Designing a nanobody against a Xanthomonadales DUF192 protein

The target is a DUF192 domain-containing protein from Xanthomonadales.

Target sequence: MRVGGIYRDDQCVVPCVWRAASWWERARGLLGRPALRQGEGLLIEPCASVHTFWMGYPIDLAFLDADDRVVRTCTGVLPWRARASRGACKTLELPVGALEALSLAPGDQCTWQAS

Starting nanobody sequence: QVQLVESGGGLVQPGGSLRLSCAASGFTFDDYLLKYLGWFRQAPGQGLEAVAAINTRSGSTYYADSVKGRFTISRDNSKNTLYLQMNSLRAEDTAVYYCAAARAGSDGHLGVVIYWGQGTLVTVSS

Backbone model:
């Protein structure tokens, strides 16, 4: 699984983002890794629908389209929930509070770049 | 084409029982991309809540705390069908119930839902 950062307006806003792009990467996720910390993220693609069934803590998430634009954000998603967004091609998992701290909103363009 | 089709919803009094079925077509439950089959529900004005899941390999079952001891998830691979037996129903169980097929979630992180059903309404009312 590759590591990179999320960039908005040429600034790195999330410096440590794992990218799950193959089917076995999506199937494994971040196996054995604890909750994401500040400055970390998981980018899943292709992905327009997610569930938090196996999570033990709330998270933030953003749905991105094919042009890396945020189409929907969800703050404080509790365990045992599902979220989806029409038009999404990617889903970004973030620690709870990250969307507010970054002021990440629908319309923002957020591109992953490998480190 | 891939479909998940739920059935068995309806109106039931509190304390009653219903059995939901979810017939799958276009894939089998032993598909190597799938790891979990599950039921989600959405009450009016609420988001989707996970109800129960079954691991397609091990057969291990998992339940939301609100339904433990009352609901049982099961499957019949020969009929390509997932079930939810709902007993001791309460008014707060009123929702549209969706079956879903999902890739593995790793512990503590998002899982991907690959297929959704269309939903079946369960109303628990006097």

The site on the target spans helical residues including W23, R26 and L30, strand residues including I44, S49 to H51, W80 to R83 and E93, and loops bearing R33 to L36 and F53 to Y57. The nanobody, our binder, meets it with its three CDR loops and part of its framework. Numbering is sequential along each chain and follows no antibody scheme. All structures here, and all gains, losses and neutral effects, are computed rather than measured.

1. I114→F, in CDR3, is predicted to destabilize the complex greatly. Binder I114 has no lasting contact with the target, yet the mutant cannot be placed reliably. Contacts do not explain this, though a bulky ring might disturb the loop's shape.

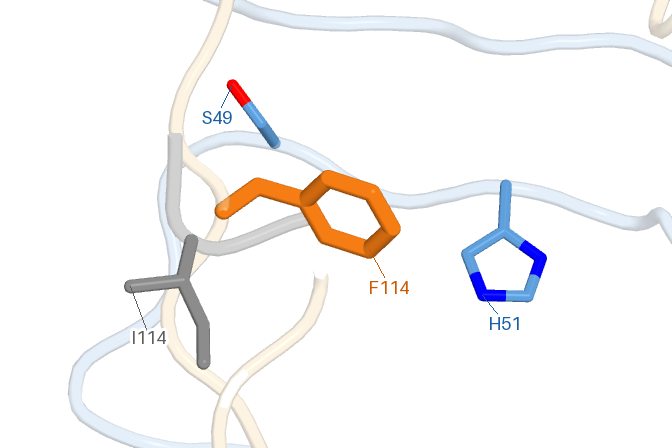
I114→F overlaid on the earlier pose near target S49 and H51, with the old side chain gray, the new one orange and target residues blue. Here and below, any dashes link polar atoms that lie close in one sampled model; the discussion ignores those that don't recur across predictions.

2. With L110→K + G111→H in CDR3, the modelled interaction gets much weaker. Binder L110 originally nestles among target I44, V50, I59, L61 and E93, while G111 makes a backbone hydrogen bond with target H51. No dependable binding mode remains. Burying a charge or crowding the backbone pairing could each be responsible.

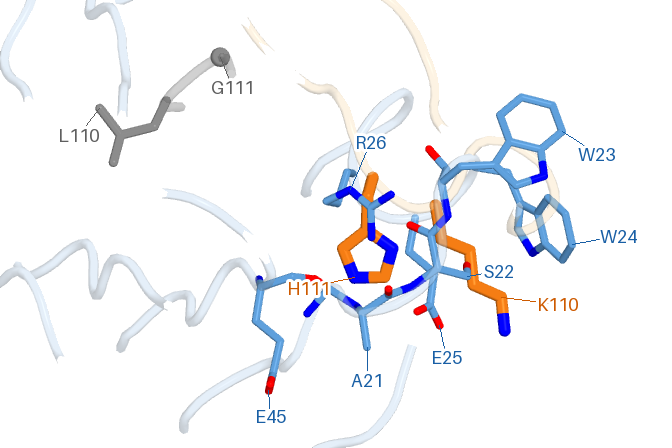
L110→K + G111→H overlaid on the earlier pose, with target A20 to R26 and E45.

3. The mutant L33→I + S106→E is inferior by the score. In CDR1, binder L33 rests against target W23, which isoleucine only grazes. In CDR3, S106 hydrogen-bonds to the backbone of target R28 and L30, whereas glutamate merely brushes R26 and L31. Binder D107 gains a hydrogen bond to target G32, but H109 loses its bond to target P34. The two changes' effects cannot be separated.

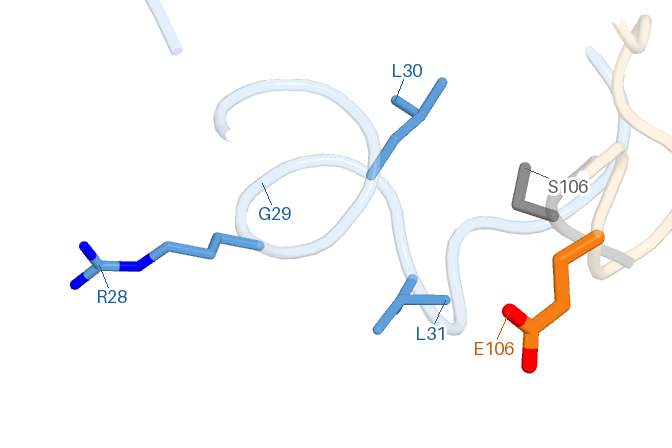
S106→E beside target R28 to L31.

4. G108→M, in CDR3, is predicted to be strongly deleterious. The glycine's backbone hydrogen-bonds to target Y57, and with methionine the binder's placement becomes uncertain. A long side chain may not fit where the loop runs so close to the target.

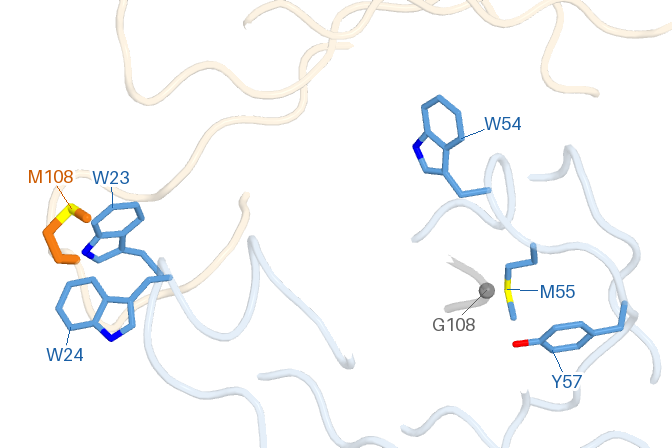
G108→M overlaid on the earlier pose, with target W54, M55 and Y57.

5. V113→H makes the modelled interaction far weaker. This CDR3 valine pairs its backbone with target S49 and lies against S49 and H51; the mutant has no reliable pose. Valine's branched side chain favors an extended backbone, so it probably suits this strand-like pairing better than histidine.

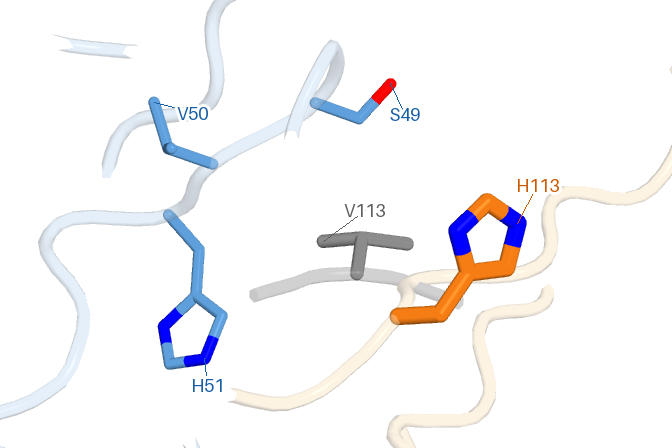
V113→H overlaid on the earlier pose, with target S49, V50 and H51.

6. A53→S, in CDR2, is far inferior by the score. The alanine's methyl group touches target F53, and the serine mutant finds no convincing fit. Even a small hydroxyl may be costly if it must shed water to sit against an aromatic ring.

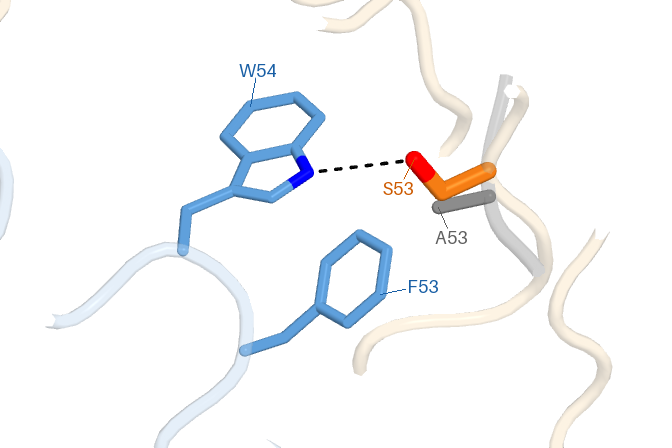
A53→S beside target F53 and W54.

7. H109→K is predicted to destabilize the complex. This CDR3 histidine lies against target L30, A35 and L36, and hydrogen-bonds to E93 and the backbone of R33 and P34. Lysine retains only L30 and R33, forming no salt bridge with E93, and binder L110 loses its own bond to that glutamate. The ring's shape and bonding geometry seem to matter more than positive charge.

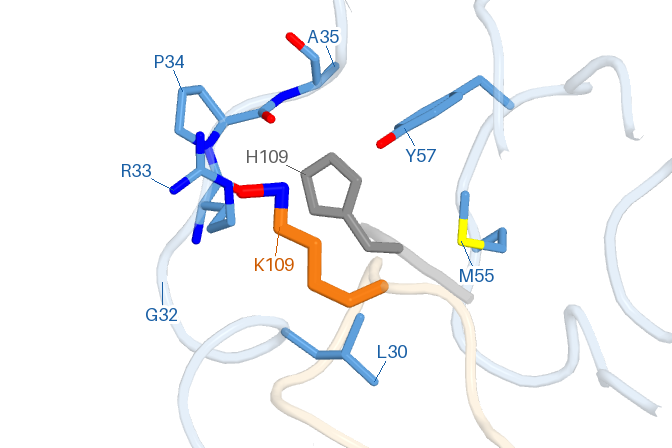
H109→K among target L30, R33, P34 and A35.

8. Y32→T, in CDR1, is predicted to be neutral. The tyrosine's contact with target W23 disappears, while binder Y62 gains one with target W80. Either the lost contact is worth little or the new one offsets it. The starting sequence remains the best design so far.

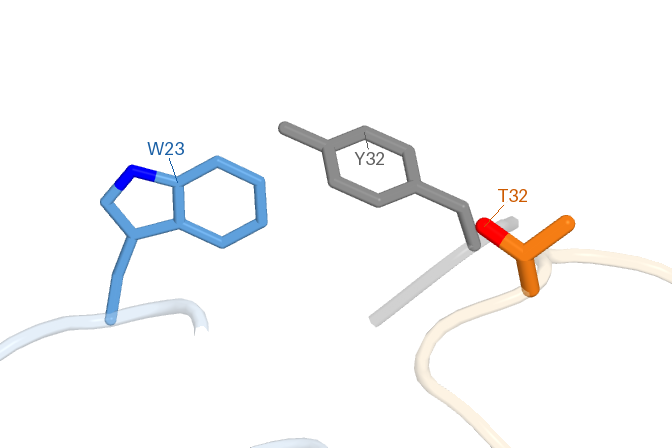
Y32→T beside target W23.

9. The modelled interaction gets weaker with H109→E. The histidine's hydrogen-bond network gives way to an uncertain pose, so the new contacts are unknown. Repulsion between the introduced glutamate and target E93 is a plausible cause.

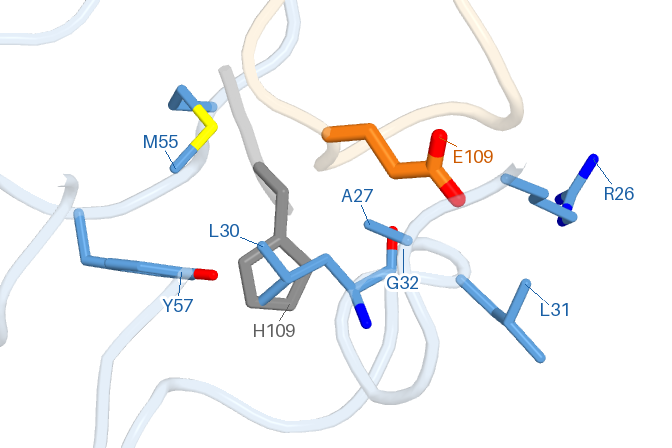
H109→E with target R26, L30, L31, M55 and Y57.

10. A104→K, in CDR3, is predicted to be highly deleterious. The alanine only skims target A27, and the mutant cannot be positioned with confidence. So slight a contact explains little, but a long, positive side chain may be unwelcome near target R26.

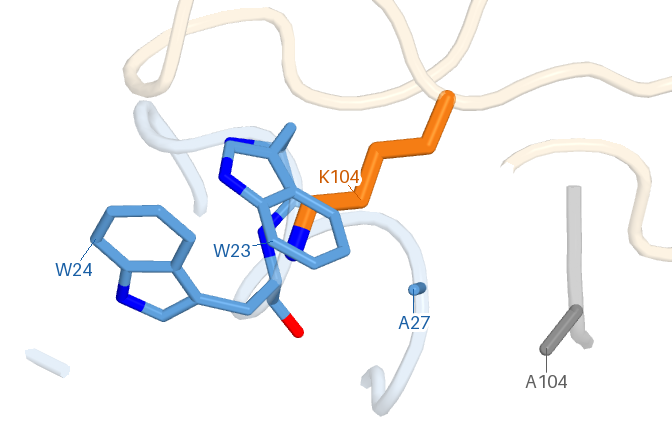
A104→K overlaid on the earlier pose, with target W23, W24 and A27.

11. Together, R103→Q + L110→W in CDR3 are far inferior by the score. Glutamine removes a positive charge near target R26, while tryptophan puts a large ring in the leucine's hydrophobic pocket. No trustworthy pose results. Overfilling the pocket is a reasonable guess, although neither change is tested alone.

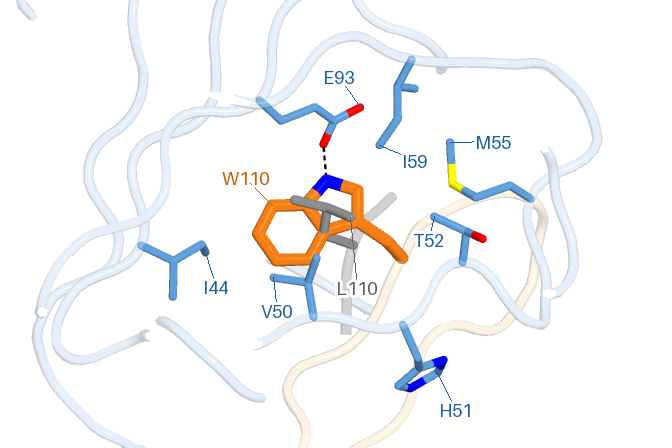
L110→W among target I44, V50, I59 and E93.

12. L33→N + G108→S is predicted to stabilize the complex. Asparagine gives up most of the leucine's contact with target W23, and serine keeps the backbone bond to target Y57. Elsewhere, binder D107 gains a backbone bond with target G56, H109 meets target R33, and framework W116 meets target S49, though L110 leaves target L61. CDR3 may be seated better, but neither change can take sole credit. Both are carried forward in the best design so far.

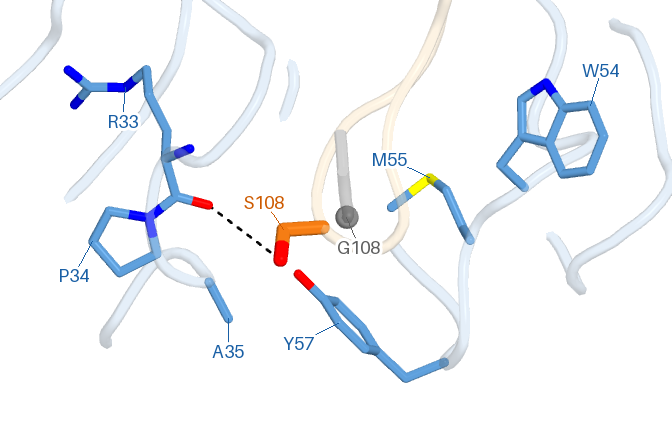
G108→S with target R33 to A35, W54, M55 and Y57.

13. Against this updated design, H109→Y makes the modelled interaction much weaker. The histidine now sits against target R33 and L36 and hydrogen-bonds to P34 and E93, whereas the mutant has no settled placement. Tyrosine is probably too long to reproduce those bonds.

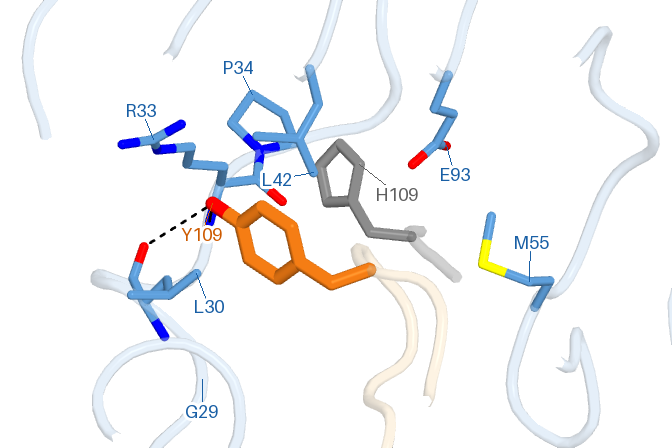
H109→Y among target R33, P34, L42 and E93.

14. V112→I, in CDR3, is predicted to destabilize the complex severely. Isoleucine keeps the valine's contact with target C47 and also reaches R26, while binder R103 gains target A27. However, binder H109 stops packing against target R33 and E93, and L110 loses its backbone bond to E93. The extra carbon appears to push more valuable neighbors out of position.

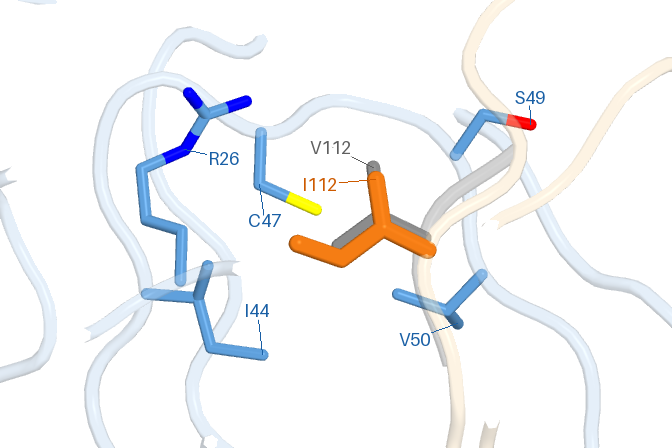
V112→I with target R26, I44, C47, S49 and V50.

15. S106→E, this time alone, is far inferior by the score. In the best design so far the serine leans on target L31, and with glutamate no clear binding mode emerges. A longer, charged side chain seems ill suited here, which is consistent with mutant 3.

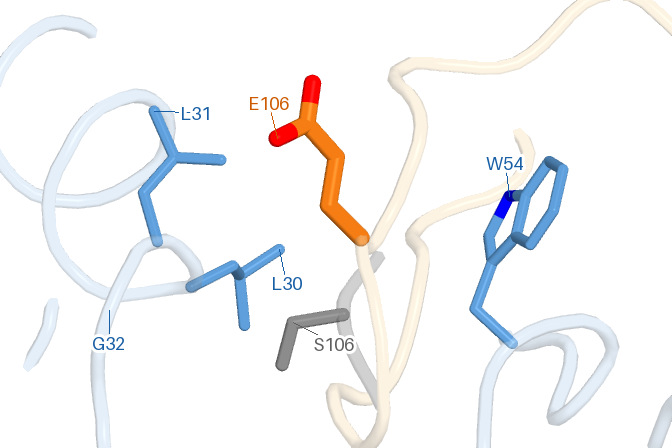
S106→E with target L30, L31, G32 and W54.

16. H109→P is predicted to be strongly deleterious. Proline cannot supply the histidine's hydrogen bonds to target P34 and E93, and the mutant's pose is unresolved. Its rigid backbone may also distort the loop beside binder L110.

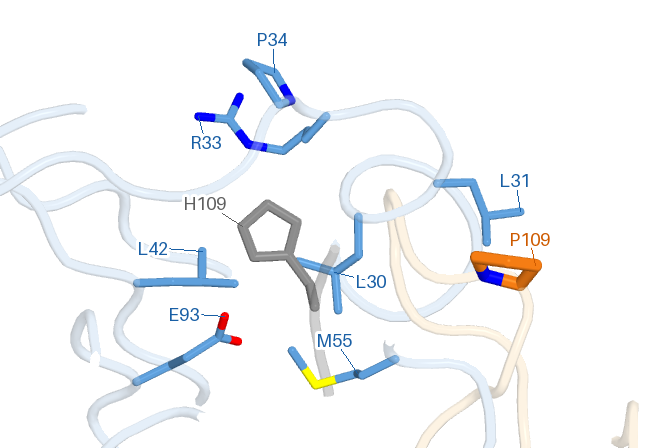
H109→P overlaid on the earlier pose, with target R33, P34, L42 and E93.

17. With Y36→F in CDR1, the modelled interaction stays about the same. The ring trades target W54 for H51 and F53, while binder R103 gains target A27 and H109 loses target R33. The hydroxyl appears dispensable against this aromatic patch, but the change is not kept.

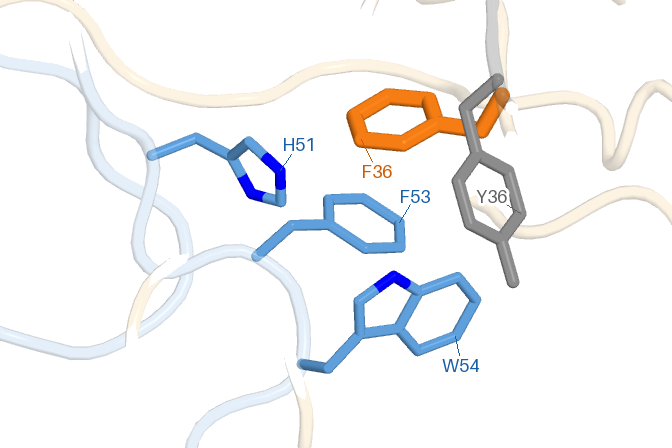
Y36→F beside target H51, F53 and W54.

18. D107→R, in CDR3, is predicted to be beneficial and is kept. The backbone bond with target G56 survives the charge reversal, and the arginine adds no salt bridge. Binder R103 no longer lies close to the like-charged target R26. Reduced repulsion may therefore contribute, although the changed residue's own contacts do not explain the gain.

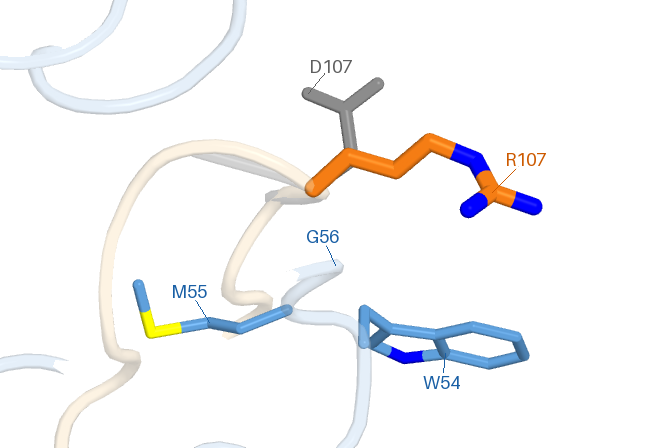
D107→R beside target W54, M55 and G56.

The best design overall carries L33→N + D107→R + G108→S. It is far superior to the start by the score, and its interface is predicted with confidence.

Final sequence: QVQLVESGGGLVQPGGSLRLSCAASGFTFDDYNLKYLGWFRQAPGQGLEAVAAINTRSGSTYYADSVKGRFTISRDNSKNTLYLQMNSLRAEDTAVYYCAAARAGSRSHLGVVIYWGQGTLVTVSS

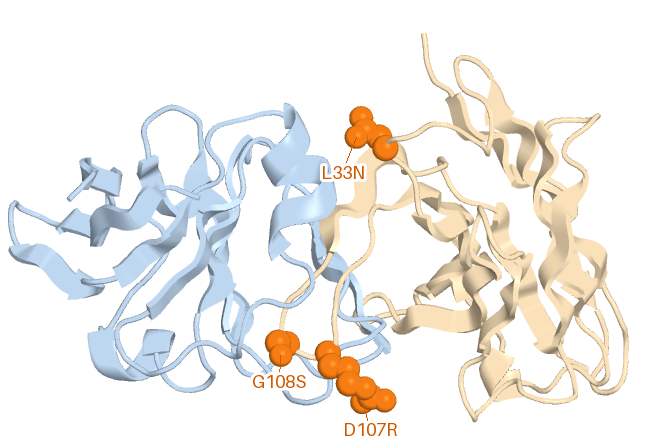
The whole final complex, with the target pale blue, the binder pale orange and the side chains that differ from the start as orange spheres.

Against this target, the predictions favor a closely fitted CDR3. Binder position 109 wants histidine, which links target E93 to the P34 backbone and outperforms lysine, glutamate, tyrosine and proline. Leucine at 110 fills the pocket of target I44, V50 and I59, and glycine at 111 pairs with target H51, though these two positions are only tested in double mutants. Valine is preferred at binder 112 and 113, along target C47 to H51.

Small side chains suit binder 104, 106 and 108, and arginine is favored over aspartate at 107. Outside CDR3, binder 53 prefers alanine to serine against target F53, while binder F40, L48, A50, Y62 and W116, all untested, cover the surface around target F53, W80 and A82. CDR1 is more forgiving, accepting threonine at 32, phenylalanine at 36 and, alongside S108, asparagine at 33. The predictions argue most consistently against added bulk at binder 104, 106 and 110 to 114, or a long side chain at 108.